User: The target is RNA 2',3'-cyclic phosphodiesterase from a Nitrospirota bacterium.

Target sequence: MRCFIAMELPQAVRNRLRVLIERMKPLCSSVKWVGAENLHLTLKFLGEVRDESLPEVEKAVTEATASHPAIQLQALGLGVFPNPNWPKVVWAGLVEPEGGNKLQALQKGMEEALEPLGFNPEKRKFTPHLTIGRINARRGKPLPLERLMREVQARKMEDFGSFKAREIVLFKSDLKPSGAVHTVLSKNPLS

Starting binder: MLSKEELKELMLQKAKESNAKNADEFIDEEFSYLMEALKDYSEQVQRDVLEAVEDYFEELAKQ

Structure prediction before any mutation:
Amino acid sequence: MRCFIAMELPQAVRNRLRVLIERMKPLCSSVKWVGAENLHLTLKFLGEVRDESLPEVEKAVTEATASHPAIQLQALGLGVFPNPNWPKVVWAGLVEPEGGNKLQALQKGMEEALEPLGFNPEKRKFTPHLTIGRINARRGKPLPLERLMREVQARKMEDFGSFKAREIVLFKSDLKPSGAVHTVLSKNPLS
Amino acid sequence: MLSKEELKELMLQKAKESNAKNADEFIDEEFSYLMEALKDYSEQVQRDVLEAVEDYFEELAKQ
């Protein structure tokens, strides 16, 4: 089964991002916007996990999560990947407003807990983000994207709400005709 | 990290799954730009961008 490790958003943040998405939809028809119910912060993509391995994966996630504190977070600003000249992903930022590196430490602890189970650790910088849309246009198709990118730039410091993250979720992901469907496999409290 | 070969193979697989027309041309033109643009991003970000490529292949298949 396809699995990933993520953090969910509170309804207030989801609602603010839903309102933004509805305002942005008319600006560019080449964007497939993410449903508010699917908005999340991905900590690690696991790919295909055998059913026989799932109990060990769940245990590792639970133990890694339990050794890290609840984290104060803020959804802040808009941006794109890979860059503004060739946007493919529109995202909302996620930061620790009081400073610190608790989110980075949690992500690194998760990588370390899963490595013995055969999940190669990510060595490049963790870039916390909330994917809100995906642009399905070729590079260099400018005019509808220009309006979209002006809106993204105008909101590079917009606040979409703060929250205390208290749990990490192990998800199963299934792709259906209606879009991606995520099933909770375990909920894992932070300490 | 996805290697250059793994990323190209993944893009070709997504094109076949979508039955996209002219996907080979897209891959030949866009692949090196995507490799360069994504080289310092994590696998998580790389996979997120590749999902946008899949959406594009789905649009091509509607033509």

Advisor: All structures and binding effects here are computational predictions, not experimental measurements.

User: What do K4E and E30N do to the binder?

Advisor: Together they are predicted to be harmless, but bring no gain. Position 4, in helix 1, has no lasting target contact either way. In helix 2, E30 hydrogen-bonds to the backbone of the target's R139, whereas N30 rests against the target's W86. The starting design remains the current lead.

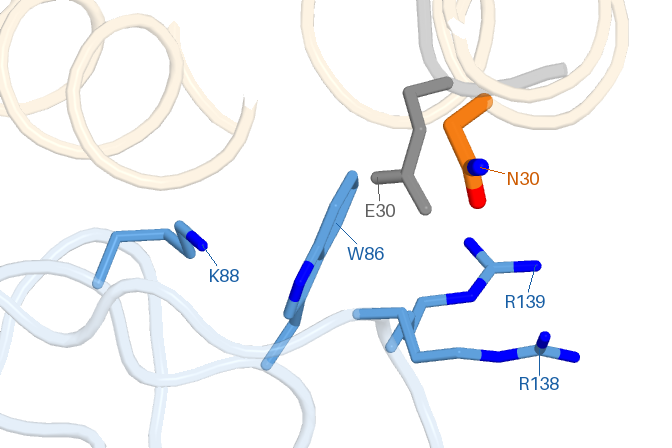
E30N near target W86, K88, R138 and R139, with the old side chain gray, the new one orange and target residues blue. The close-ups each come from a single predicted structure, whose polar contacts are dashed; the description keeps to bonds found in a majority of the models.

User: What about Y56E?

Advisor: It is predicted to weaken binding. In helix 3, Y56 lies along the target's N136, A137 and R138. E56 forms a salt bridge with target K88 and a hydrogen bond to A137's backbone, but leaves R138. In this setting, the new bonds may not repay the lost contact.

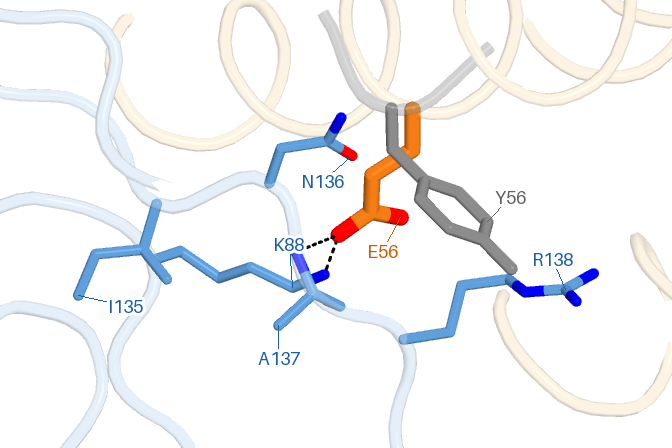
Y56E with target K88, I135, N136, A137 and R138.

User: And S42N with D48E?

Advisor: Predicted binding is essentially unchanged. N42, in the loop before helix 3, adds a hydrogen bond to the backbone of target K125. E48 keeps aspartate's hydrogen bonds to target H129 and T131 but gives up the salt bridge to R134, which the binder's D55 picks up. Neither substitution is kept.

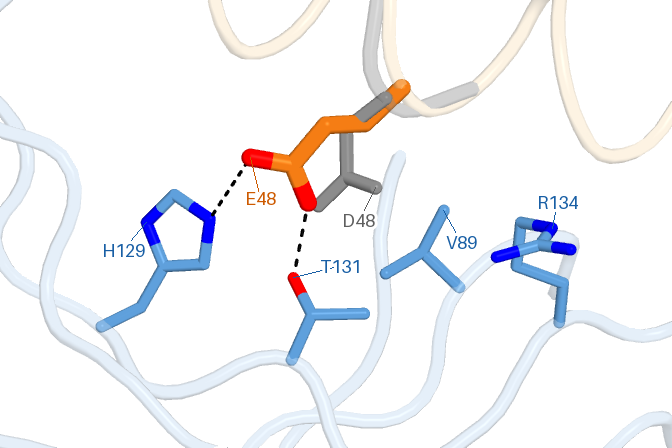
D48E with target V89, H129, T131 and R134.

User: How do Y41T and Y56F fare?

Advisor: This variant is a predicted loss. The loop residue Y41 sits against target F81 and P82 and hydrogen-bonds to P82's backbone. The smaller threonine retains only the main-chain bond to target R124, while F56 loses touch with target A137. Either change could be responsible.

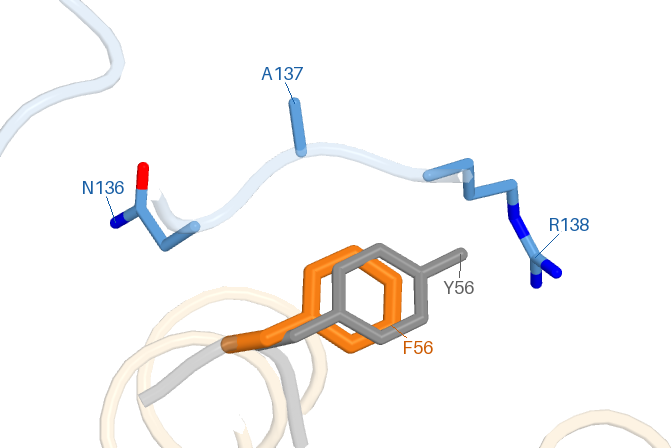
Y56F with target N136, A137 and R138.

User: What does E30D do?

Advisor: It is predicted to be neutral and is not adopted. The shorter acid leaves target R139 but touches W86 and forms a salt bridge with R138, apparently an even trade.

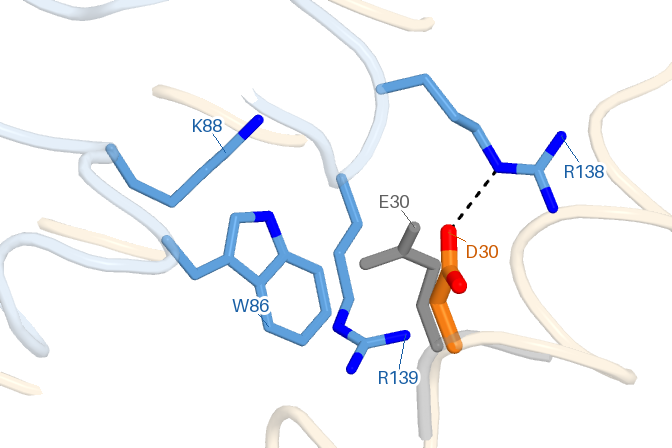
E30D with target W86, K88, R138 and R139.

User: And E30Q?

Advisor: That is predicted to be harmful. Q30 trades the hydrogen bond to target R139 for contact with W86. Losing an acid near arginines could matter, but the equally uncharged N30 is tolerated alongside K4E, so charge is an incomplete explanation.

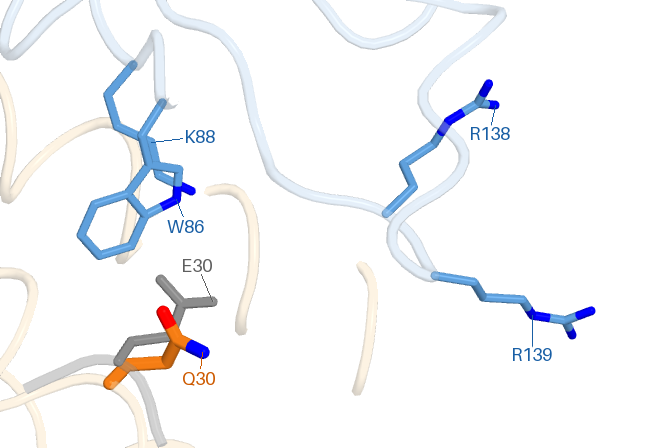
E30Q with target W86, K88, R138 and R139.

User: What happens with R47I and V49Q?

Advisor: The predicted loss is large, and the binder can no longer be placed reliably. In the current lead, these helix 3 residues lie against target F45 and K88, respectively. Shortening R47 or making V49 polar might upset the helix's fit, but there are no trustworthy new contacts to show which.

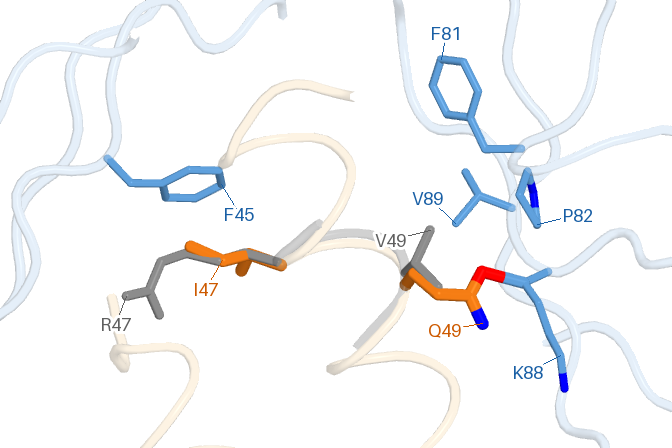
V49Q and R47I with target F45, F81, P82, K88 and V89.

User: How about Y33E?

Advisor: It is predicted to strengthen binding. In helix 2, tyrosine simply leans on target R139, while glutamate forms a salt bridge with it and touches W86. The binder's E30 also pairs with target R138, and its L34 reaches P82. Matching the charge of this arginine-rich loop probably helps, and the variant becomes the current lead.

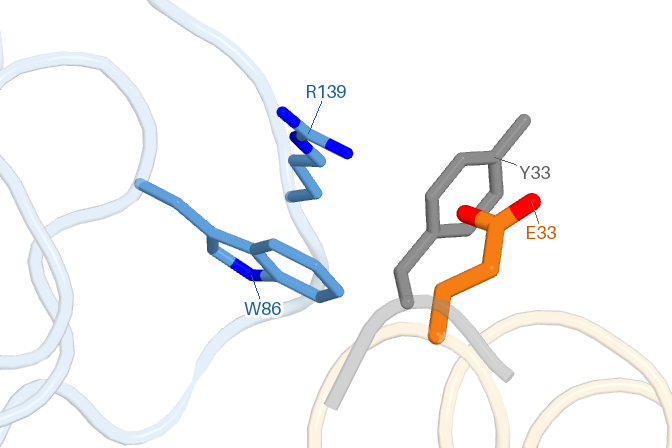
Y33E with target W86 and R139.

User: What does D48Q do on that background?

Advisor: It makes little predicted difference and is not kept. Glutamine still hydrogen-bonds to target T131 but loses V89, H129 and the salt bridge to R134. This suggests that the charge at position 48 is dispensable.

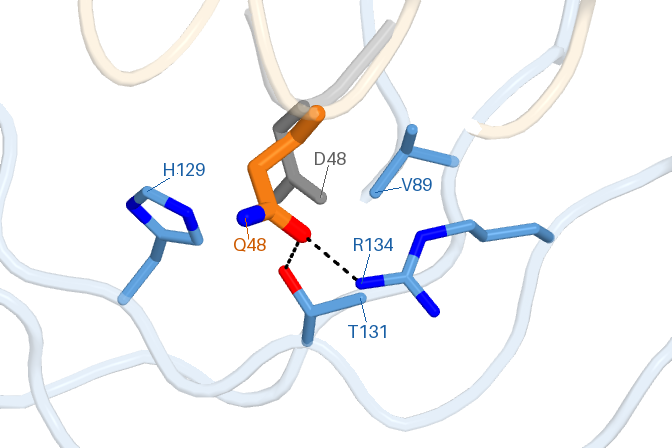
D48Q with target V89, H129, T131 and R134.

User: And E59D?

Advisor: It is predicted to destabilize the complex. Late in helix 3, E59 touches target N136, whereas D59 hydrogen-bonds to it and forms a salt bridge with target K32. The binder's E30 and D55 lose contact with R139 and N136, respectively, but the contacts do not clearly explain the result.

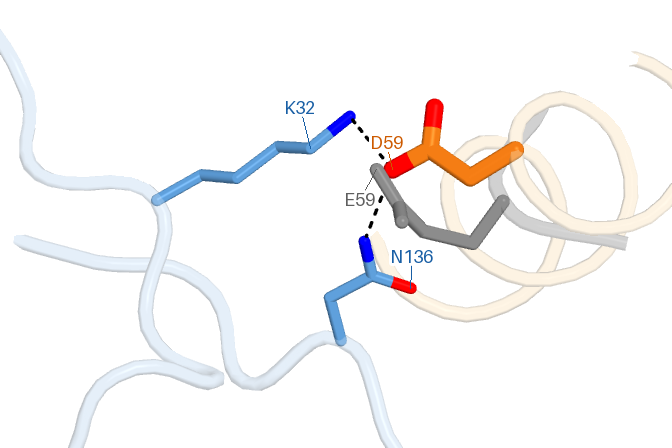
E59D with target K32 and N136.

User: What about L34W with Y41F?

Advisor: They are predicted to weaken binding sharply. The bulky W34 stays by target W86 but exchanges P82 for K88. F41 retains the ring contacts with target F81 and P82, yet lacks the hydroxyl and loses the hydrogen bonds to the P82 and R124 backbones. Crowding, lost bonds or both could be the cause.

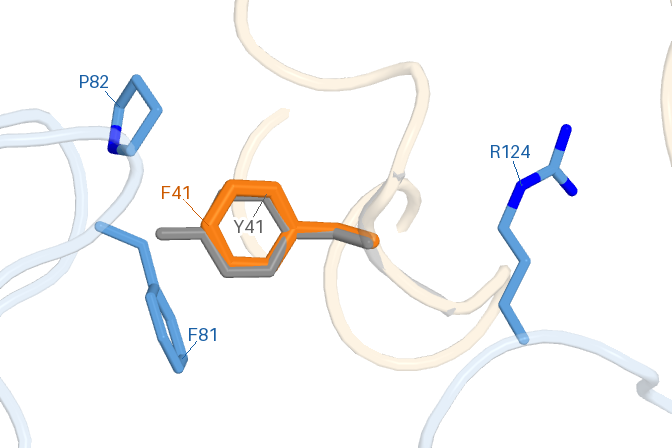
Y41F with target F81, P82 and R124.

User: Does E25N change anything?

Advisor: No real change is predicted, so the current lead stands. Both side chains only graze target R138 from helix 2, leaving little to gain or lose.

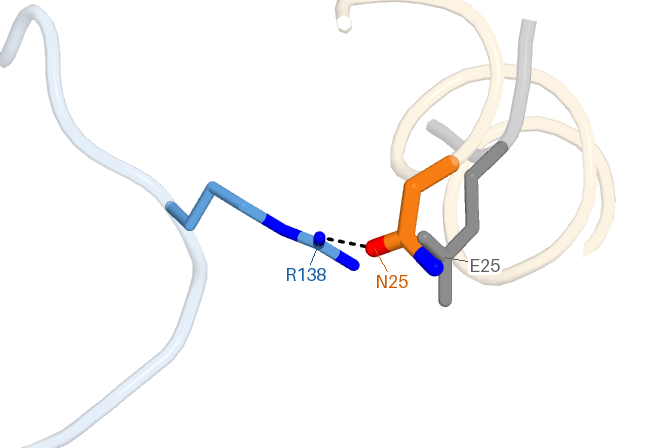
E25N with target R138.

User: What about D48E alone?

Advisor: It is predicted to be harmless, without improving on the current lead. The longer acid again holds target H129 and T131, while the binder's D55 takes over the salt bridge to R134. Every residue tried at 48 hydrogen-bonds to T131, which may explain the tolerance.

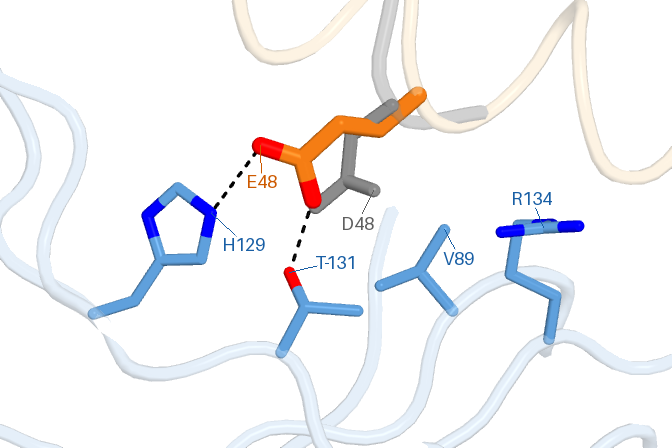
D48E with target V89, H129, T131 and R134.

User: And Q13K together with Y56E?

Advisor: The pair gives a predicted gain and becomes the current lead. Position 13, in helix 1, stays clear of the target. E56 preserves tyrosine's contacts with target N136, A137 and R138 and adds salt bridges to K88 and R138. The binder's E43 also pairs with target R124.

Y56E alone is a predicted loss in the starting design, where it misses R138. The difference could come from Q13K, from Y33E or from their combination, so neither new substitution earns sole credit.

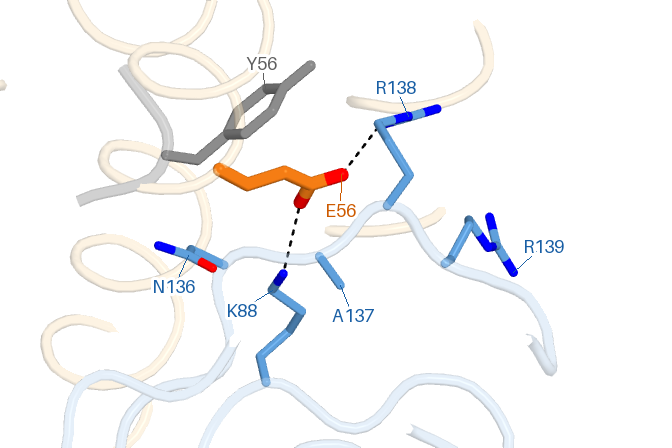
Y56E with target K88, N136, A137, R138 and R139.

User: How do L7M and E30D fare?

Advisor: They are predicted to be harmful. Neither residue at 7, in helix 1, holds a target contact. D30 stays against target W86 but loses the salt bridge to R138, which the binder's E25 picks up. The binder's E43 and V53 also lose target R124 and K88, respectively, so a broader shift may be involved.

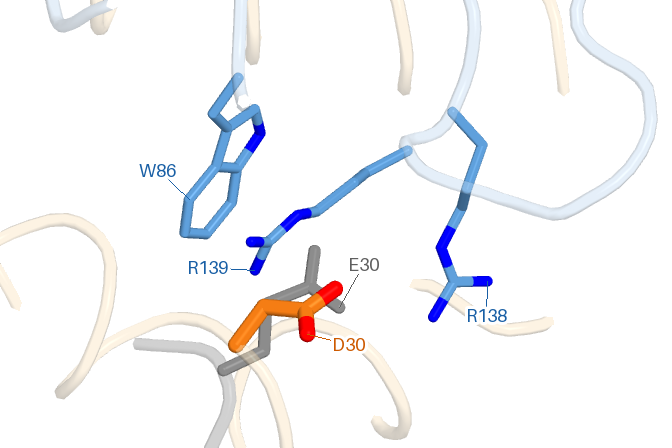
E30D with target W86, R138 and R139.

User: And E30D with Y41M?

Advisor: This variant is predicted to destabilize the complex greatly. D30 keeps both target W86 and R138. M41 still touches target F81 and P82 but cannot make tyrosine's hydrogen bond to P82's backbone, and the E43 and V53 contacts disappear again. Every variant replacing Y41 loses that bond and fares worse, though each carries another substitution too.

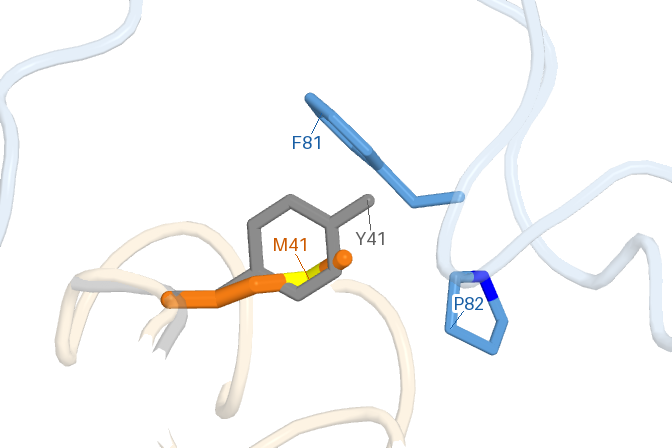
Y41M with target F81 and P82.

User: What about E25K with E30D?

Advisor: The result is a predicted loss. Position 25 has no stable target contact before or after, and D30 keeps target W86 and R138. The binder's E43 and V53 again lose R124 and K88, as in every E30D variant of this lead. Aspartate may suit this background less well, or K25 may be disfavored near the target's arginines.

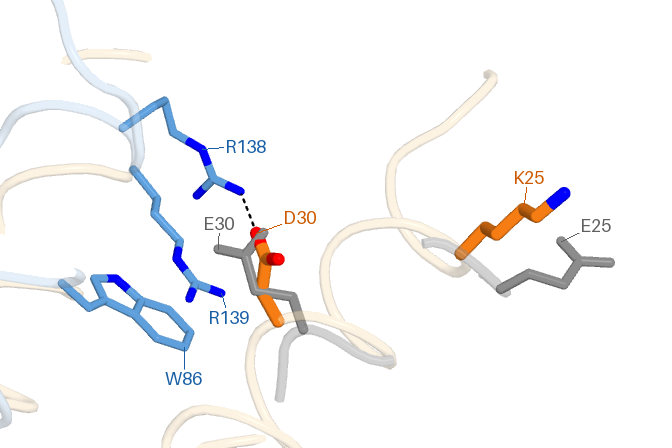
E30D and E25K with target W86, R138 and R139.

User: Which design is best overall?

Advisor: It is the current lead, carrying Q13K, Y33E and Y56E. It shows a large predicted gain over the start, with a confidently modelled interface.

Final binder: MLSKEELKELMLKKAKESNAKNADEFIDEEFSELMEALKDYSEQVQRDVLEAVEDEFEELAKQ

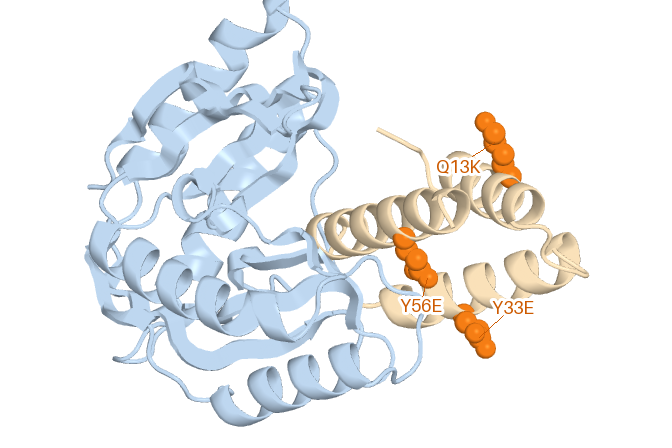
The final complex, with the target pale blue, the binder pale orange and side chains that differ from the start as orange spheres.

User: What does this target want from a binder?

Advisor: The predictions favor acids facing its basic residues. Binder E33 pairs with target R139, the clearest single improvement, while E30 pairs with R138, E43 with R124, E51 with R134 and D55 with K32. Glutamate at 56 reaches target K88 and R138, but is favored only in the design that also has K13 and E33.

They also favor a nonpolar patch against target F81 and P82, formed by binder A37, V45, V49 and Y41, whose tyrosine offers both a ring and a hydrogen bond. Position 48 accepts aspartate, glutamate or glutamine, each bonding to target T131.

The predictions argue against replacing Y41, enlarging L34 or changing R47 and V49 together, though these warnings come from paired substitutions. They also disfavor E30Q and E59D, the latter showing that an extra salt bridge need not mean stronger predicted binding.